Recognition of a Burkholderia killing trait domain protein by an antibody Fv

The target is a killing trait domain-containing protein from Burkholderia, or possibly one domain of it. Its sequence is: MSITNAQIQGIAAPRPLVEALEALNSSTLTADAIAQLQVSTEEKNAMLAVLNSTATRVGINSMSISLPVKSVLLAIAGV

The site combines helices and loops from the N-terminal, middle and C-terminal parts of the chain. Facing it is an antibody Fv with this starting sequence: VH: QVQLVQSGAEVKKPGASVKVSCKASGYTLTDHYMHWVRQAPGQGLEWIGEFDLQYNDTNYNEKFKSKATMTVDTSTNTAYMELSSLRSEDTAVYYCASEPGLGGGELLDYWGQGTLVTVSS VL: DIQMTQSPSSLSASVGDRVTITCSASSSVNLVYWYQQKPGKAPKLLIYDISSLQSGVPSRFSGSGSGTDYTFTISSLQPEDIATYYCQQTLYYPLTFGQGTKVEIK

Modelled complex:
């Protein structure tokens, strides 16, 4: 199921992370930009996995990331 | 063992302020979200807001944005919520709640014992 | 704000009965939690992420649903299950609870 940036804007997560998720969903986030984000290492790793098309449901669900963020990442990745 | 221990019951007059504390032990608040929830006598649960120290980000339910102020003292591992301009409808039990970590599995499984704030003239 | 409407507001059932509580969201959500609250106690998380059972929670408790419609089930009601049950959506700010369902034993 796809997700819109309007839906991402409303999720229960820190605003810097929401902005990054919107950019990831719009395919405008680069690996270099992810490295510069002021977010957790686990969140960066998850975004990189989605960006690189290596994300799996099991992989994302096992990470130390909040459930709202996991839900969005899975939706963006289509897994 | 994770514990959230809240300050004791308060009785206040309309117009006053109150500050409820929530001391965490068994984990560090800087690694977690802290939520505040209230419950008026005989009523349901209402989410007031959450504070995320990792991002220094606070998100309030709009209903409570002018009523509640959430802060954390990292040196004492204690969260606080101050309620201002108290009215009788603010009479409720106030809970702090937290998850043990940003891991998969268990969320919001740790709750303080609740703090009754009574506002009466 | 996403409103969560629980049904019924109260129910009375016999030990061993199957109990079903529903929660309807005003718009689509995909993160719903269920809590048990006994009088004078803080809520206790039973079900997270729609259907995942919290550690230490008996298997008679279950959750299901999608979109706007969610269901919480106690397969065989026990005396210790007397409580008020709340659903909560946790995906969108503000986090919102249902109004609660009081469960009693006949």
């Amino acid at each position: 199921m796809s997700i819109t940036n309007a839906q991402i804007q409303g999720i229960a997560a820190p605003r810097p992370l929401v902005e990054a998720l919107e950019a990831l969903n719009s395919s405008t986030l680069t690996a270099d930009a992810i490295a510069q984000l002021q977010v957790s290492t686990e969140e960066k790793n998850a975004m990189l996995a989605v960006l690189n098309s290596t994300a799996t449901r099991v992989g994302i669900n096992s990470m130390s990331i909040s459930l709202p963020v996991k839900s969005v990442l899975l939706a963006i990745a289509g897994v | 063992q994770v514990q959230l221990v809240q300050s004791g019951a308060e009785v206040k007059k309309p117009g006053a302020s109150v500050k409820v504390s929530c001391k965490a032990s068994g984990y560090t608040l800087t690694d977690h979200y802290m939520h505040w929830v209230r419950q008026a006598p005989g009523q349901g649960l209402e989410w007031i807001g959450e504070f995320d120290l990792q991002y220094n980000d606070t998100n309030y339910n709009e209903k409570f944005k002018s009523k509640a102020t959430m802060t954390v003292d990292t040196s004492t591992n204690t969260a606080y919520m101050e309620l201002s301009s108290l009215r009788s409808e603010d009479t409720a039990v106030y809970y702090c709640a937290s998850e043990p970590g940003l891991g998969g599995g268990e969320l919001l499984d740790y709750w303080g014992q609740g703090t009754l704030v009574t506002v009466s003239s | 704000d996403i409103q969560m409407t629980q049904s019924p507001s109260s129910l009375s059932a016999s030990v061993g009965d199957r109990v079903t509580i529903t929660c309807s969201a005003s718009s689509s959500v995909n993160l719903v939690y269920w809590y048990q609250q006994k009088p004078g106690k803080a809520p206790k998380l039973l079900i997270y992420d729609i259907s995942s059972l919290q550690s230490g929670v008996p298997s008679r408790f279950s959750g299901s649903g999608s979109g706007t419609d969610y269901t919480f089930t106690i397969s065989s009601l026990q005396p210790e299950d007397i409580a008020t049950y709340y659903c909560q959506q946790t995906l969108y700010y503000p986090l919102t609870f249902g109004q609660g369902t009081k469960v009693e034993i006949k």

Residues are numbered sequentially along each chain, not by an antibody scheme. Binding has not been measured; all structures and outcomes here are computed predictions. Each trial modifies the current lead, the best design so far, and is compared with it.

The first trial makes the light-chain substitution Y93I in CDR-L3. Tyr93 rests against target Ala12 and shares a backbone hydrogen bond with target Gly10. The change is predicted to strengthen binding and is carried forward. Isoleucine keeps both contacts and also reaches target Ile11. Its compact, branched hydrocarbon probably fits this nonpolar stretch better than an aromatic ring does.

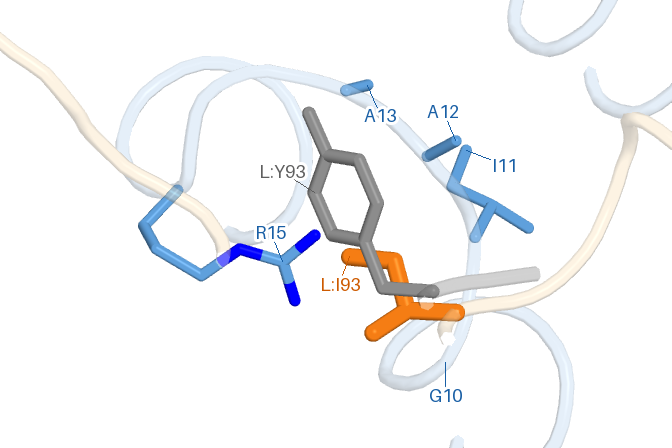
Light-chain Y93I, with the old side chain in gray, the new one in orange and target Gly10, Ile11, Ala12, Ala13 and Arg15 in blue. In every panel, a dashed line is a polar contact in that particular model; the text follows the consensus of the predictions, so the two can differ.

The second trial combines heavy-chain D57T with light-chain L91F/I93S. Asp57, in CDR-H2, touches target Pro14 and Arg15 and hydrogen-bonds to the latter's backbone. In CDR-L3, Leu91 meets target Ile11, Pro68 and the Ala12 backbone, while Ile93 lies along target Gly10 to Ala12. The variant ranks far lower and is dropped. The model cannot place it reliably, and no single substitution can be blamed.

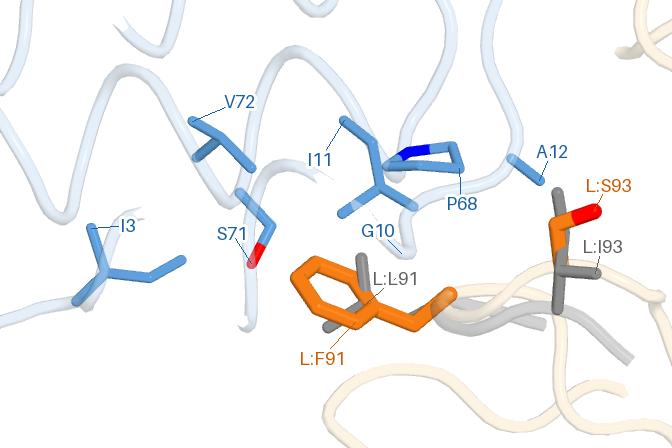
Light-chain L91F/I93S near target Gly10, Ile11, Ala12, Pro68, Ser71 and Val72.

Heavy-chain P100Q alters a CDR-H3 proline that has no consistent contact with the target. The predicted effect is positive, and the variant becomes the current lead. Glutamine makes no lasting contact either, while heavy-chain Tyr33 loses target Pro14 and light-chain Tyr33 loses target Leu67. The contacts do not explain the gain, though removing proline's backbone constraint may let the loop settle differently.

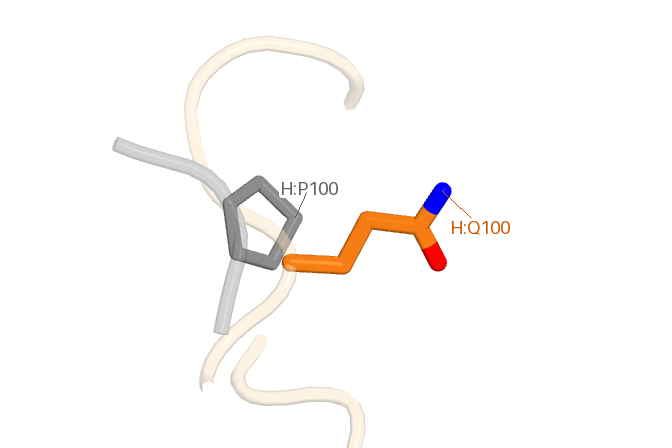
Heavy-chain P100Q, with no target residue near enough to be shown.

Next come heavy-chain D57K/L102Q and light-chain L91W. Asp57 engages target Pro14 and the Arg15 backbone, Leu102 of CDR-H3 touches target Ser64, and Leu91 contacts target Ile11, Ala12 and Pro68. By the model, this variant is much less likely to bind, and it is set aside. No dependable complex emerges. The reversed charge, the lost hydrophobic side chain or the bulky indole could each contribute.

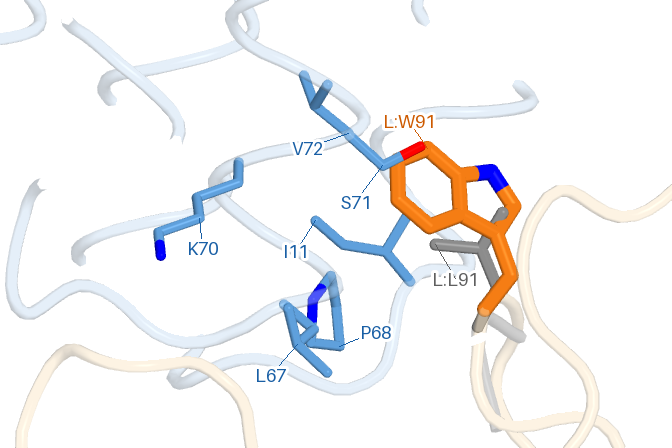
Light-chain L91W, overlaid on the earlier design's pose, near target Ile11, Leu67, Pro68 and Ser71.

Heavy-chain Y55D replaces a CDR-H2 tyrosine that lies against target Pro14 and Val39 and hydrogen-bonds to target Glu43. It is predicted to weaken binding greatly, so tyrosine stays. The variant's position on the target is uncertain. Aspartate presumably cannot cover the nonpolar surface, and it would bring a negative charge near the glutamate.

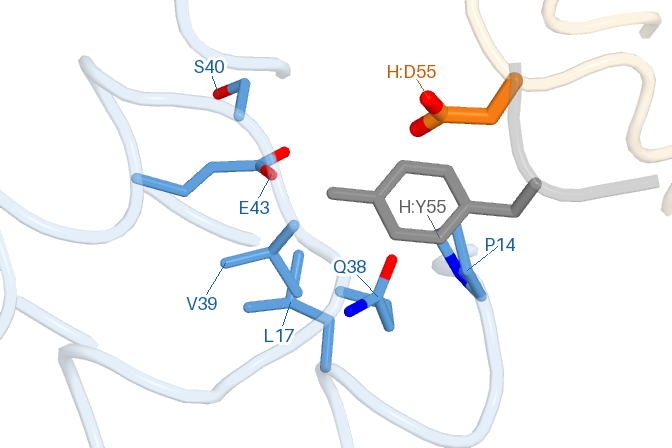
Heavy-chain Y55D with target Pro14, Val39, Ser40 and Glu43.

In CDR-L2, light-chain D49Y changes an aspartate that touches target Leu67. The variant ranks lower and is not kept. Tyrosine finds no steady partner, although light-chain Tyr33 regains target Leu67. The larger ring may be unable to use the space that aspartate occupies.

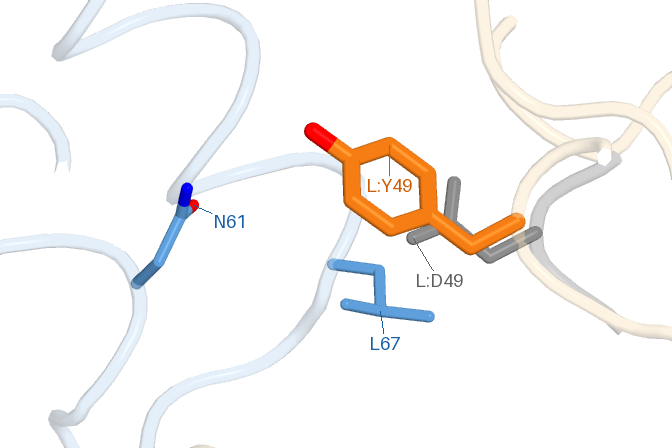
Light-chain D49Y beside target Asn61 and Leu67.

Light-chain I93Y restores the original residue where isoleucine contacts target Gly10, Ile11 and Ala12. The predicted effect is negative, and isoleucine is retained. Here tyrosine keeps those contacts and adds target Arg15, but heavy-chain Asn59 loses its hydrogen bond to the target Ala13 backbone, and light-chain Leu91 loses target Ile11. The ring seems to fit at its neighbors' expense.

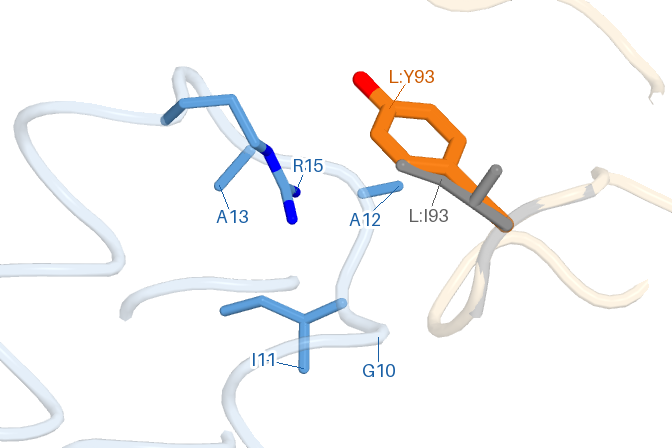
Light-chain I93Y alongside target Gly10 to Ala13 and Arg15.

Light-chain L31F acts on a CDR-L1 leucine seated against target Leu67 and Pro68. Predicted binding weakens sharply, leaving the current lead unchanged. With no reliable complex to inspect, one plausible reading is that the rigid ring is too large for a place that accommodates leucine.

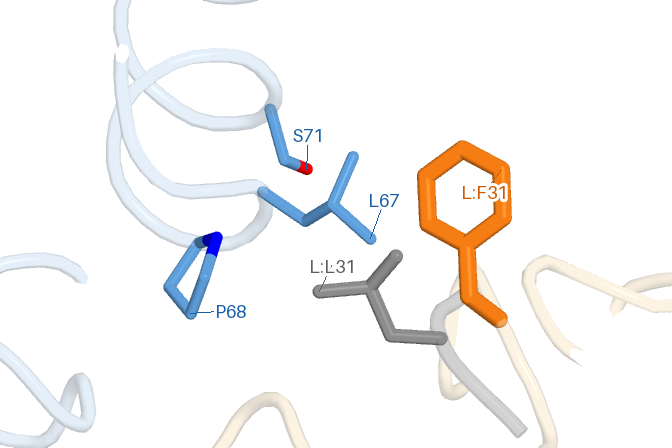
Light-chain L31F, superimposed on the earlier design's pose, with target Leu67, Pro68 and Ser71.

Heavy-chain D57I changes only the aspartate that touches target Pro14 and bonds to the Arg15 backbone. This design ranks far lower and is discarded. Its binding geometry is unresolved, but an isoleucine side chain cannot accept a hydrogen bond. A need for a short acidic group would also fit the earlier threonine and lysine variants, though both carry other substitutions.

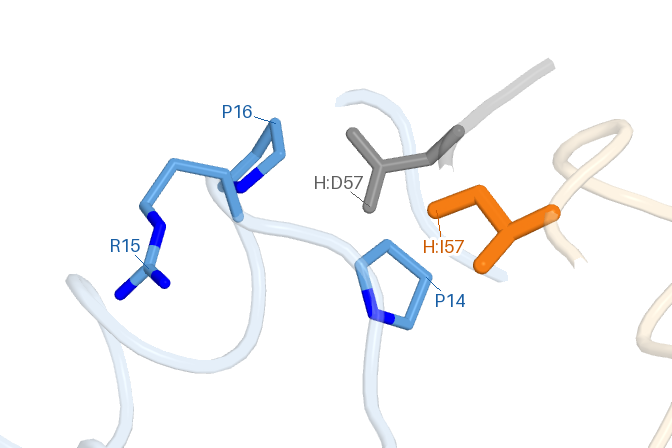
Heavy-chain D57I next to target Pro14, Arg15 and Pro16.

Heavy-chain G101L adds a side chain at a CDR-H3 position with no regular target contact. By the model, the variant is more likely to bind, and it becomes the current lead. Leucine settles against target Leu67, as does light-chain Tyr33, and the heavy-chain Gly103 backbone gains a hydrogen bond to target Ser64. The likely benefit is fuller burial of the target's leucine.

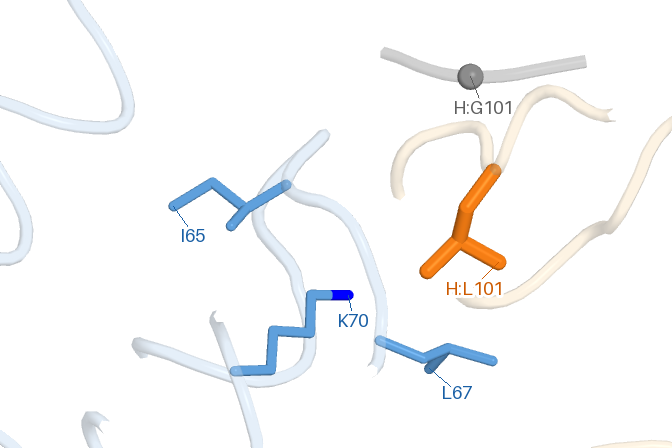
Heavy-chain G101L, with the old binder overlaid on the new pose, near target Ile65, Leu67 and Lys70.

Another trial joins heavy-chain Q54K/G103R to light-chain L91F. Gln54, in CDR-H2, only grazes target Ser40 and Glu43; Gly103 bonds to target Ser64; and Leu91 contacts target Ile11, Ala12 and Pro68. The combination is predicted to strengthen binding and is adopted whole. Lys54 forms a salt bridge with target Glu43, and Arg103 trades the serine bond for a salt bridge with target Glu42. Phe91 keeps leucine's contacts and extends to target Ser71 and Val72, while light-chain Asn30 gains a hydrogen bond to that Ser71. Both charge pairing and broader packing may help, but their shares cannot be separated.

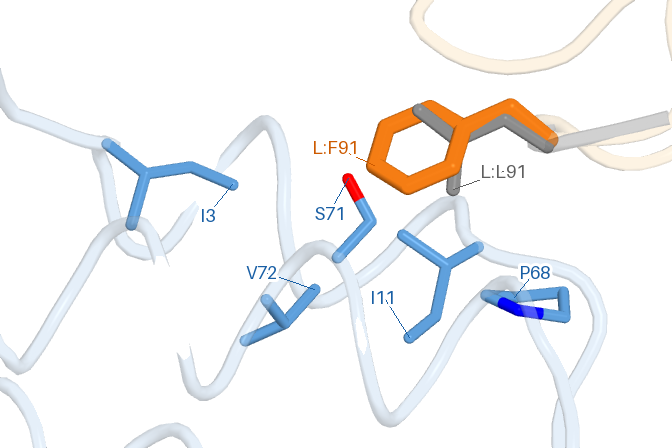
Light-chain L91F among target Ile3, Ile11, Pro68, Ser71 and Val72.

Light-chain Y92S exchanges a CDR-L3 tyrosine lying across target Gln7, Gly10 and Ile11. The predicted effect is strongly negative, so tyrosine remains. Serine merely brushes Gly10. Despite new contacts elsewhere with target Ser40 and Ser71, heavy-chain Asp52 and Asp57 lose target Pro14, and heavy-chain Asn59 loses its bond to target Ala13. The ring probably helps seat this whole target segment against both chains.

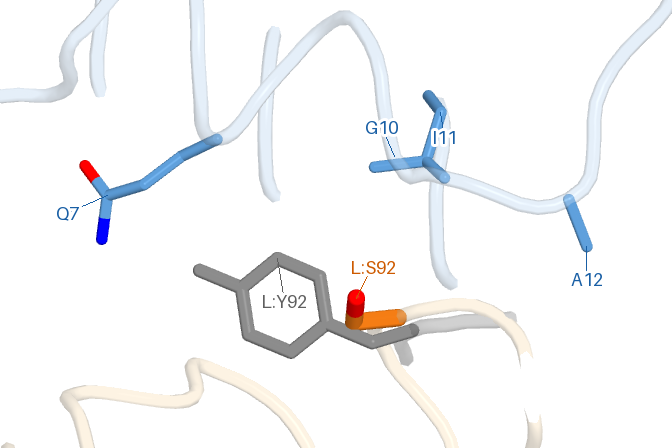
Light-chain Y92S facing target Gln7, Gly10, Ile11 and Ala12.

Light-chain F91Y/Y92L/I93T changes the CDR-L3 run that covers target Gln7, Gly10 to Ala12, Pro68, Ser71 and Val72. It ranks far below the current lead and is rejected. Tyr91 preserves phenylalanine's contacts, but Leu92 misses target Gln7, and Thr93 keeps only the backbone bond. Heavy-chain Asn59 and light-chain Asp49 also lose target Ala13 and Leu67, respectively. Thinner packing is a likely cause, although a hydroxyl in the nonpolar surroundings of position 91 could also be costly.

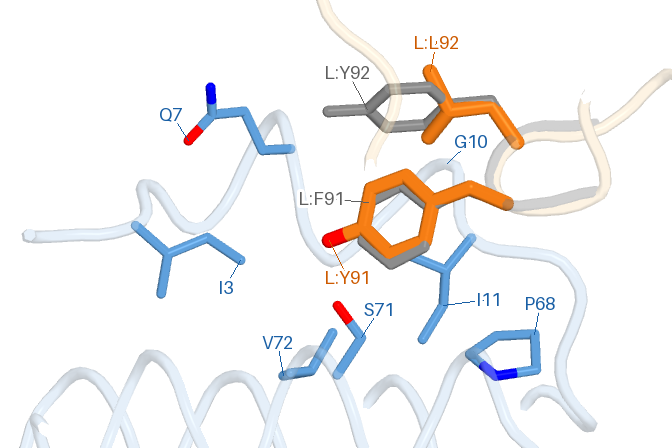
Light-chain F91Y/Y92L with target Gln7, Gly10, Ile11, Pro68, Ser71 and Val72.

In light-chain Y48S/T90L/F91L, framework Tyr48 starts out skimming target Leu67, Thr90 of CDR-L3 lightly touches target Ala12 and Pro68, and Phe91 spans target Ile11, Pro68, Ser71 and Val72. The model finds this variant much less likely to bind, and the current lead stands. Ser48 has no stable contact, Leu90 remains marginal, and Leu91 falls short of target Ser71 and Val72. Other binder residues lose contacts with target Leu67, Lys70 and Ser71. This is consistent with a useful role for phenylalanine, without isolating it.

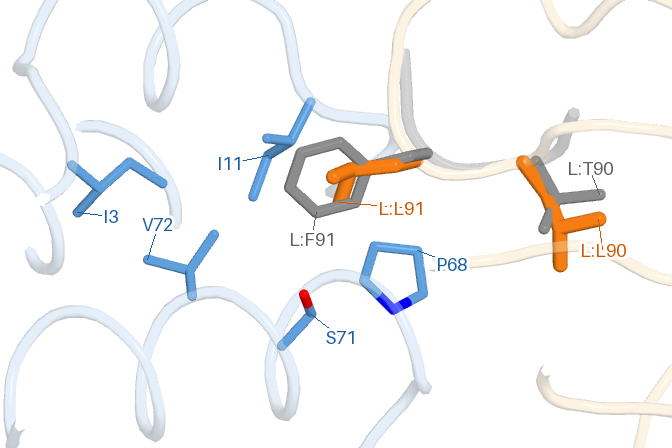
Light-chain T90L/F91L near target Ile3, Ile11, Pro68, Ser71 and Val72.

Light-chain I93S, now made alone, replaces the side chain resting on target Ile11 and Ala12. It is predicted to weaken binding and is not carried forward. Serine holds target Ala12 and the backbone bond to Gly10 but loses Ile11, and heavy-chain contacts with target Ala13 and Pro14 fall away. Serine appears too small or polar for a position where tyrosine appears too bulky.

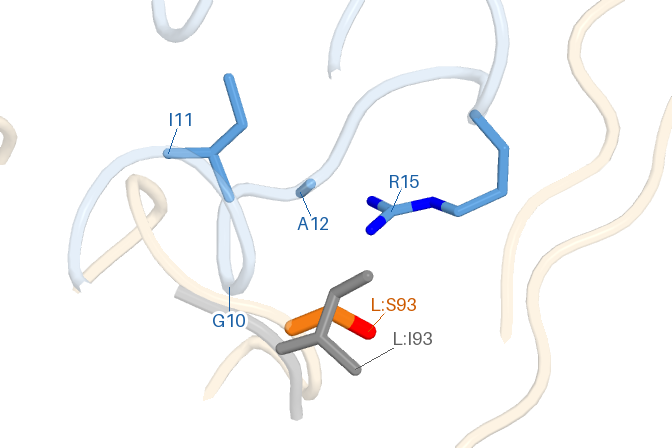
Light-chain I93S beside target Gly10, Ile11, Ala12 and Arg15.

Light-chain Y33L changes a CDR-L1 tyrosine that leans on target Leu67. The variant ranks far lower, and tyrosine is kept. Leucine makes no steady contact, and heavy-chain Leu101 loses its contact with target Lys70. Hydrophobic character alone seems insufficient without the reach of the ring.

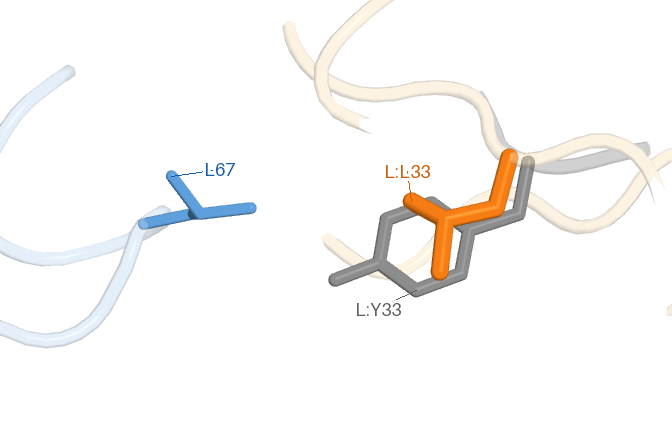
Light-chain Y33L with target Leu67.

The best design overall comes from the eleventh trial and ranks far higher than the start, with a confidently predicted interface. It carries heavy-chain Q54K/P100Q/G101L/G103R and light-chain L91F/Y93I, giving the sequence: VH: QVQLVQSGAEVKKPGASVKVSCKASGYTLTDHYMHWVRQAPGQGLEWIGEFDLKYNDTNYNEKFKSKATMTVDTSTNTAYMELSSLRSEDTAVYYCASEQLLRGGELLDYWGQGTLVTVSS VL: DIQMTQSPSSLSASVGDRVTITCSASSSVNLVYWYQQKPGKAPKLLIYDISSLQSGVPSRFSGSGSGTDYTFTISSLQPEDIATYYCQQTFYIPLTFGQGTKVEIK

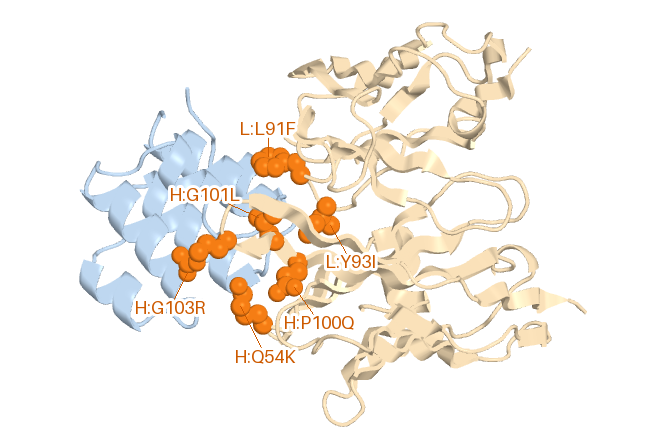
The whole final complex, with the target in pale blue, the binder in pale orange and side chains that differ from the start as orange spheres.

Against this target, the predictions favor closely fitted nonpolar surfaces backed by specific polar contacts. Light-chain Tyr92 and Ile93 supply a broad ring and a medium branched side chain for the target stretch from Gln7 to Ala12. Target Leu67 is best surrounded by light-chain Leu31, Tyr33 and Asp49 and heavy-chain Leu101. Around target Pro14, the preference is for aromatic heavy-chain Tyr55 and short, hydrogen-bond-accepting heavy-chain Asp57. Positively charged heavy-chain Lys54 and Arg103, opposite target Glu43 and Glu42, are favored as a set with light-chain Phe91. Glutamine is preferred to proline at heavy-chain position 100, apparently for indirect reasons.

The predictions argue against removing the rings at heavy-chain 55 or light-chain 33 and 92, replacing the aspartate at heavy-chain 57, shrinking light-chain 93 to serine, or introducing rings at light-chain 31, 49 or 93.